Target, toxin FitB from Neisseria gonorrhoeae: MILLDTNVISEPLRPQPNERVVAWLDSLILEDVYLSAITVAELRLGVALLLNGKKKNVLHERLEQSILPLFAGRILPFDEPVAAIYAQIRSYAKTHGKEIAAADGYIAATAKQHSLTVATRDTGSFFAADVAVFNPWHD

Starting nanobody binder, numbered sequentially along the chain: QLQLVESGGGLVQAGGSMRLSCAASGSFFLYDVGWHRQAPGKQRELVAAIIIGKPKYDDSVKGRFTISRDNTKNTVYLQMNSLKVEDTAVYYCARWNDVSGRPNFYWGQGTQVTVSS

All structures and binding outcomes here come from computation, not measurement.

## Round 1: position 27

The binder receives S to K at position 27, in CDR1. The starting design, the first incumbent, has no reliable placement on FitB, so the serine's contacts are unknown. Predicted binding is weaker, and the mutation is dropped. The variant cannot be placed either, leaving the loss unexplained.

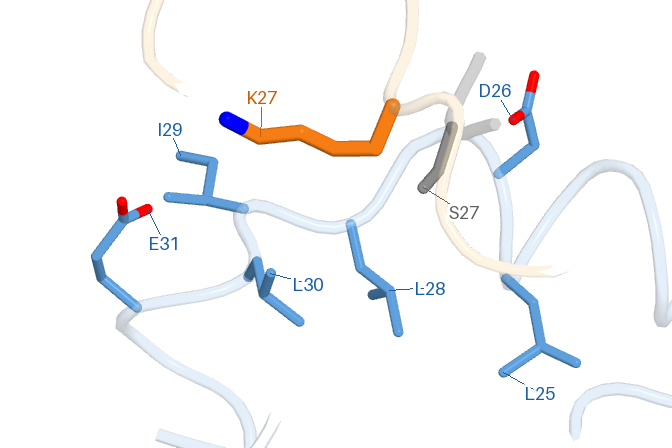
S to K at position 27, with the old side chain gray, the new one orange, and target residues including D26, L28 and E31 blue. These views use one predicted model apiece and draw its polar contacts as dashes; a bond that most other predictions lack is treated as absent in the text.

## Round 2: position 26

G to N at position 26 replaces a CDR1 glycine with no assignable partners. The variant is predicted to bind more weakly and is discarded. Glycine's flexibility may matter, but there is no dependable complex to check.

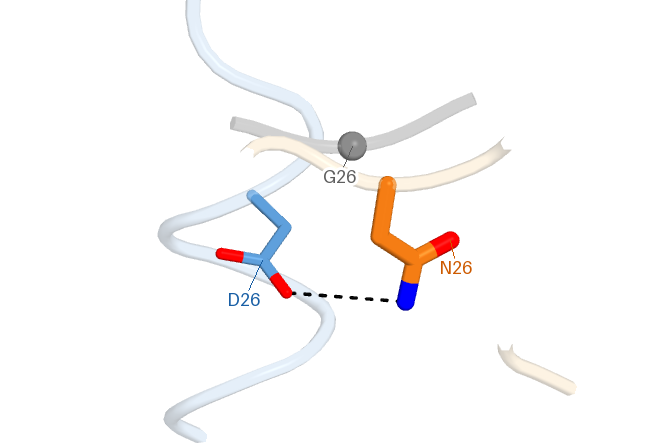
G to N at position 26, beside target D26.

## Round 3: position 104

In CDR3, N to R at position 104 adds a positive charge where contacts are undefined. Predicted binding is essentially unchanged, and the incumbent stays. Arginine alone does not settle the binder's orientation.

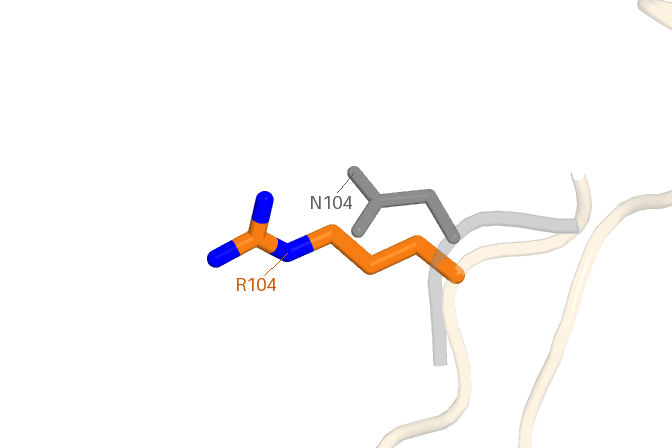
N to R at position 104, with no target residue near enough to draw.

## Round 4: positions 26, 30 and 97

This round combines G to K at position 26 and L to V at position 30 in CDR1 with N to T at position 97 in CDR3, all without known contacts. Predicted binding is reduced, and none is kept. Placement remains uncertain, and no single mutation can be blamed.

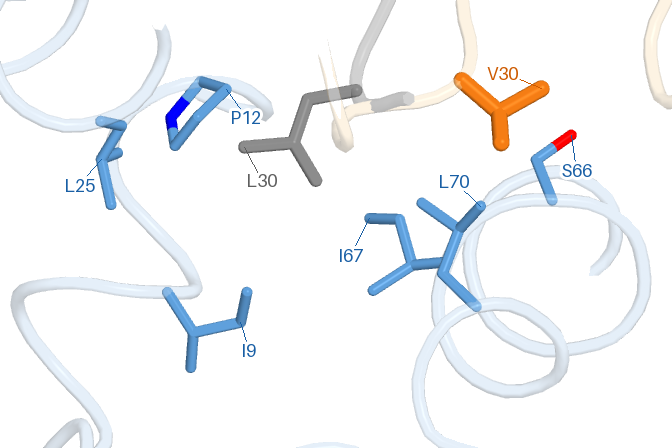
L to V at position 30, near target I9, P12 and I67.

## Round 5: positions 53, 99 and 102

G to P at position 53 in CDR2 accompanies V to I at position 99 and R to T at position 102 in CDR3, again with prior contacts unresolved. The set is expected to reduce affinity and is dropped. Proline might strain CDR2, though no trustworthy complex supports that inference.

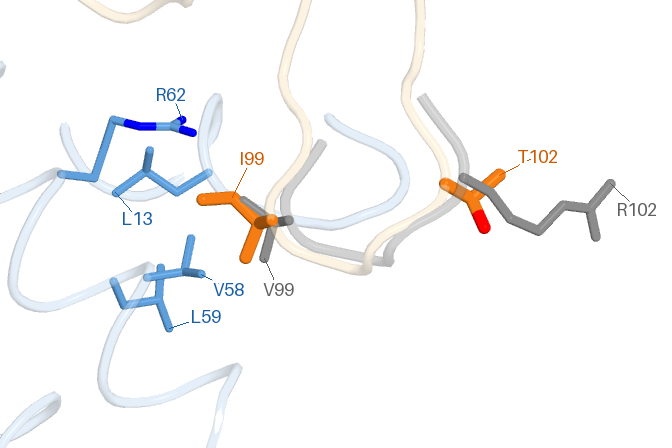
V to I at position 99 and R to T at position 102, with target L13, V58 and L59.

## Round 6: positions 31, 32 and 97

CDR1 takes Y to D at position 31 and D to Q at position 32, and CDR3 takes N to I at position 97. The original partners are unknown. Predicted binding is weaker, so the incumbent stands. No reliable interface emerges to explain why.

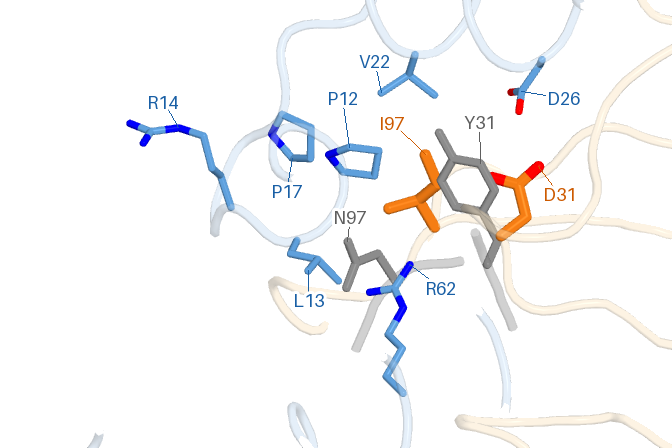
Y to D at position 31 and N to I at position 97, with target P12, L13 and R62.

## Round 7: positions 97, 99 and 104

Three CDR3 residues with undefined contacts change: N to L at position 97, V to I at position 99 and N to R at position 104. The variant is predicted to bind far more tightly and becomes the incumbent.

A defined interface appears. Binder L97 rests against target P12 and R62, binder I99 meets target L13, V58 and L59, and binder R104 forms a salt bridge with target E19. The aliphatic side chains probably suit this largely nonpolar helical surface, although this round cannot apportion credit.

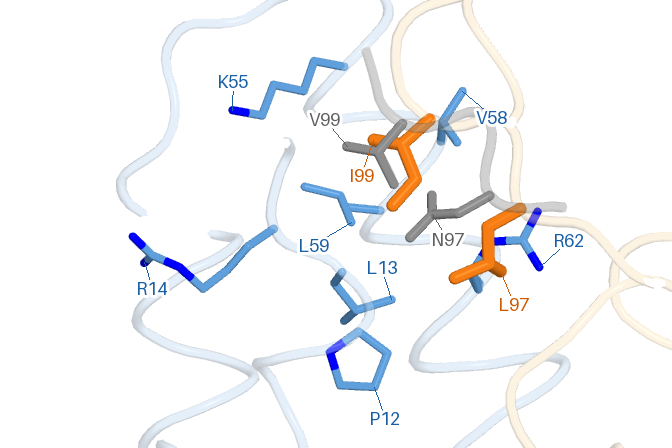
N to L at position 97 and V to I at position 99, with target P12, L13, L59 and R62.

## Round 8: position 28

F to I at position 28 alters a CDR1 residue with no persistent target contact. Predicted binding is stronger, and the mutation is carried forward. Isoleucine makes no lasting contact either, but binder S27 gains a hydrogen bond to the target L28 backbone. Binder L30 loses packing against target P12 and I67, as does binder I99 against target L13. The benefit may come indirectly from loop repositioning.

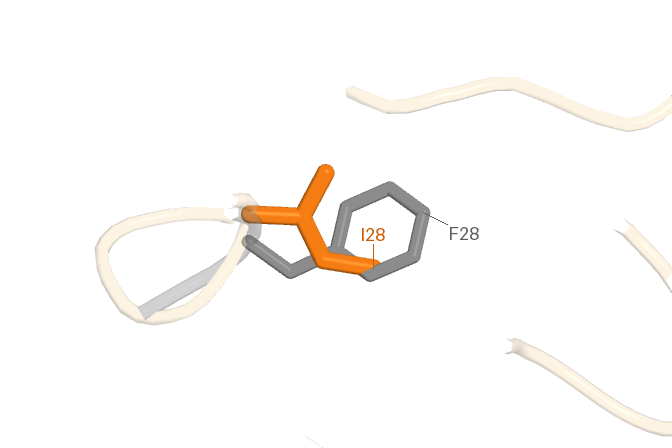
F to I at position 28, with no target residue within drawing range.

## Round 9: position 32

D to W at position 32 replaces the CDR1 aspartate that forms a salt bridge with target R62. Predicted binding is far weaker, and aspartate stays. The binder loses its reliable placement, plausibly because a bulky, neutral ring cannot replace the charge pair and crowds the site.

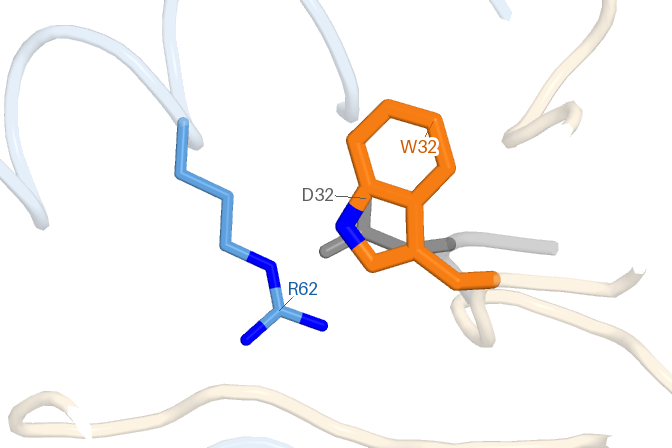
D to W at position 32, beside target R62.

## Round 10: position 30

L to F at position 30 enlarges a CDR1 residue lying against target I9. The mutation is expected to reduce affinity and is not retained. Phenylalanine reaches target I9, I67, L70 and F71, so lost packing does not explain the result. Touching more of a hydrophobic patch need not mean fitting it better.

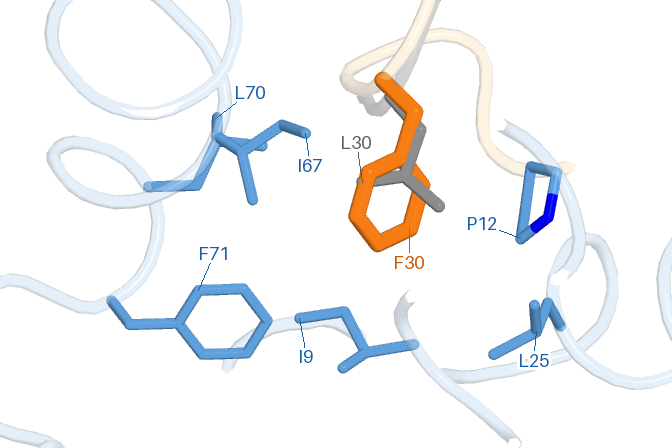
L to F at position 30, among target I9, I67, L70 and F71.

## Round 11: positions 28, 99 and 104

The mutations are I to F at position 28, I to V at position 99 and R to N at position 104. Beforehand, binder I28 has no regular partner, I99 contacts target L59, and R104 grazes target P15, Q16 and P17. Predicted binding is reduced, and the incumbent holds.

Binder V99 still meets target L59, while F28 and N104 lack stable contacts. Binder L30 regains target P12 and I67, and binder K54 hydrogen-bonds to target Q65, but the S27 bond to target L28 disappears, which may contribute to the loss. This variant differs from the start only by L97, suggesting that leucine suffices for a defined placement.

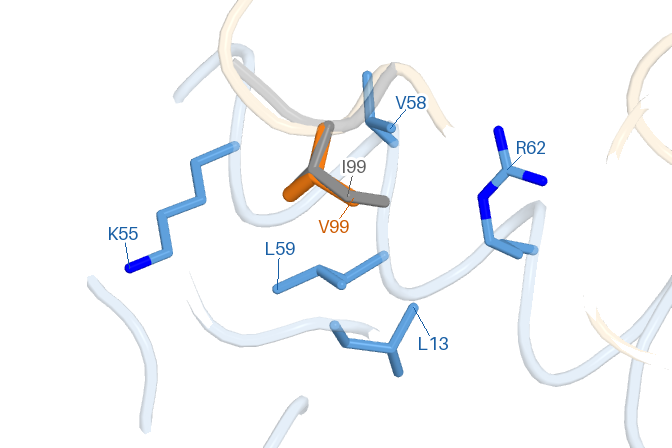
I to V at position 99, near target L13, V58 and L59.

## Round 12: position 104

R to L at position 104 replaces the arginine that skims target P15, Q16 and P17. The variant is predicted to bind slightly more weakly and is set aside. Leucine finds no consistent partner, although binder K54 gains a hydrogen bond to target Q65. A long polar side chain may suit this target loop marginally better.

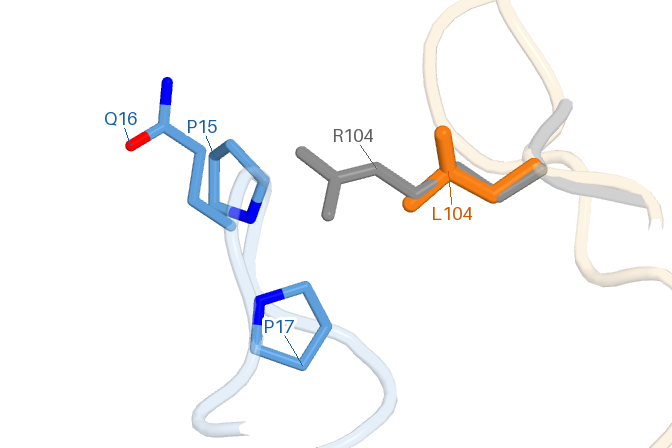
R to L at position 104, with target P15, Q16 and P17.

## Round 13: position 29

F to Q at position 29 changes a CDR1 ring resting on target L30 and L70. Predicted binding is about the same, and phenylalanine is kept. Glutamine retains both partners, suggesting that aromaticity is dispensable. Binder L30 gains contact with target L70, perhaps offsetting binder S27's lost packing against target D26 and lost bond to target L28.

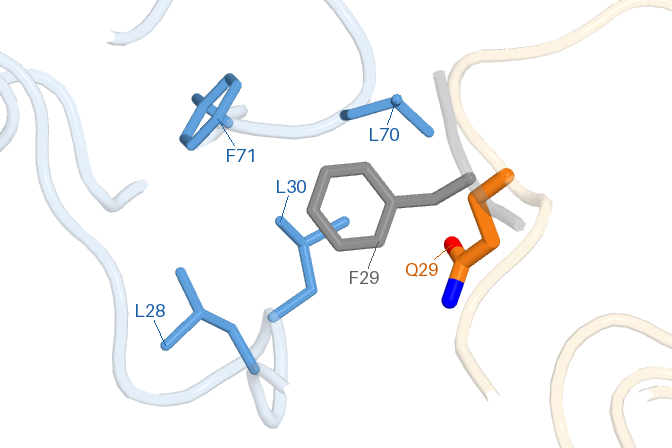
F to Q at position 29, near target L30 and L70.

## Round 14: position 100

S to D at position 100 places an acid at a CDR3 site lacking sustained contact. Predicted binding is slightly improved, making this the incumbent. Aspartate only brushes target P15, so the contacts offer little explanation.

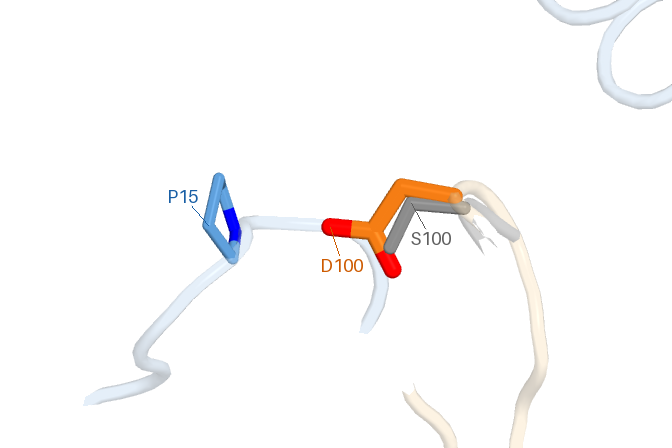
S to D at position 100, beside target P15.

## Round 15: position 52

In CDR2, I to Q at position 52 replaces a side chain packed against target E61 and R62. Predicted binding is greatly reduced, and isoleucine remains. Glutamine keeps both contacts and hydrogen-bonds to the target V58 backbone, while binder R104 bonds to the target R14 backbone. These additions may fail to repay the cost of burying an amide where isoleucine covered the nonpolar stems of charged residues.

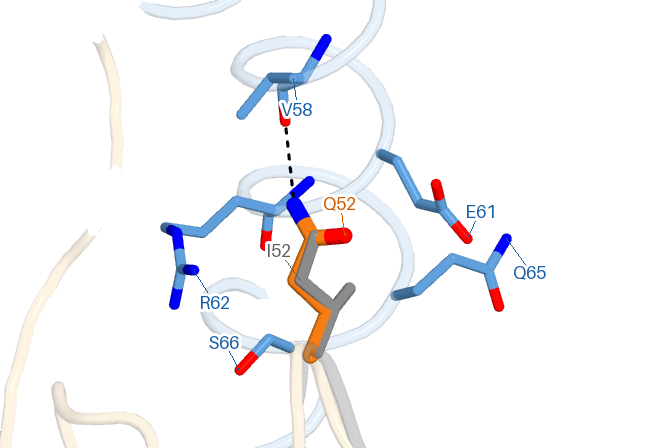
I to Q at position 52, with target V58, E61 and R62.

## Round 16: positions 30, 97 and 104

L to F at position 30 joins L to M at position 97 and R to Y at position 104. In the incumbent, L30 lightly contacts target P12, L25, R62, I67 and L70, L97 lies against target P12 and R62, and R104 hydrogen-bonds to the target P15 backbone. Predicted binding is roughly unchanged, and the set is not adopted.

Binder F30 contacts target I9, P12, L25 and I67, and M97 meets target L13 and R62. Binder Y104 bonds to the target P12 backbone and leans on P17. Binder Y31 also gains target P12, and the binder D98 backbone bonds to target R62. These gains may offset the phenylalanine penalty of round 10, but the effects cannot be separated.

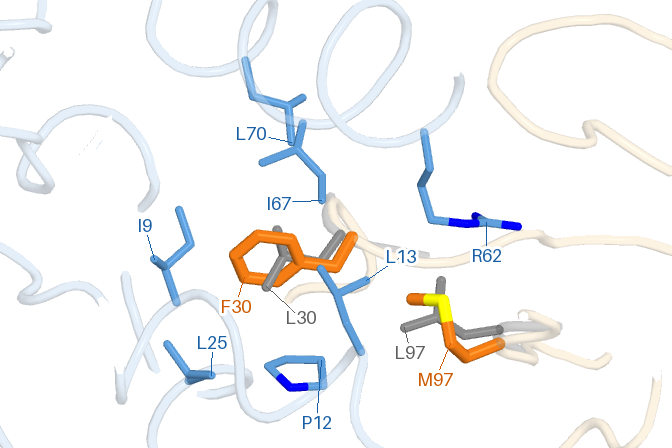
L to F at position 30 and L to M at position 97, with target P12, L13, R62 and I67.

## Round 17: position 97

L to V at position 97 shortens the CDR3 residue spanning target P12 and R62. Predicted binding is weaker, so leucine stays. Valine retains only R62, probably for lack of reach. Binder K54 also loses its salt bridge with target E61, while binder Y31 and R104 gain contacts with target P12 and Q16, respectively.

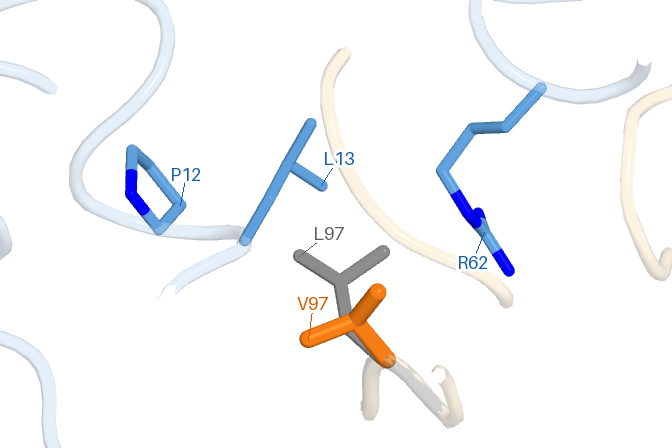
L to V at position 97, near target P12, L13 and R62.

## Final design

The best design overall is the round 14 variant: QLQLVESGGGLVQAGGSMRLSCAASGSIFLYDVGWHRQAPGKQRELVAAIIIGKPKYDDSVKGRFTISRDNTKNTVYLQMNSLKVEDTAVYYCARWLDIDGRPRFYWGQGTQVTVSS

It differs from the start at I28, L97, I99, D100 and R104, and is predicted to bind far more tightly, with moderate confidence in the modelled interface.

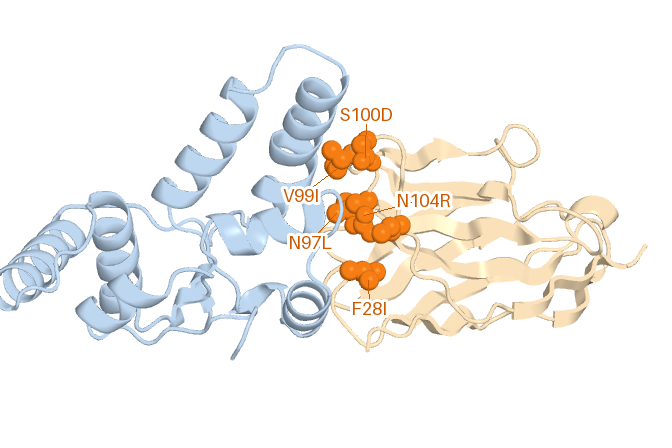
The final complex, with the target pale blue, the binder pale orange and side chains that differ from the start as orange spheres.

## What the predictions favor

Against FitB, the predictions favor aliphatic packing and charge pairing around target R62. On the binder, this means aspartate at 32 to pair with that arginine, leucine at 97 to span target P12 and R62, and isoleucine at 52 against target E61 and R62. Binder I99 extends the packing to target L59, though its advantage over valine is never isolated. Binder K54 and R95 form salt bridges with target E61 and D26, respectively, but neither is varied.

In CDR1, the predictions prefer serine at 27, which hydrogen-bonds to the backbones of target D26 and L28, with isoleucine beside it at 28. Binder position 29 accepts phenylalanine or glutamine, while aspartate at 100 and arginine at 104 are mild preferences. The changes to avoid are tryptophan at 32 and glutamine at 52 above all, followed by valine at 97 and phenylalanine alone at 30.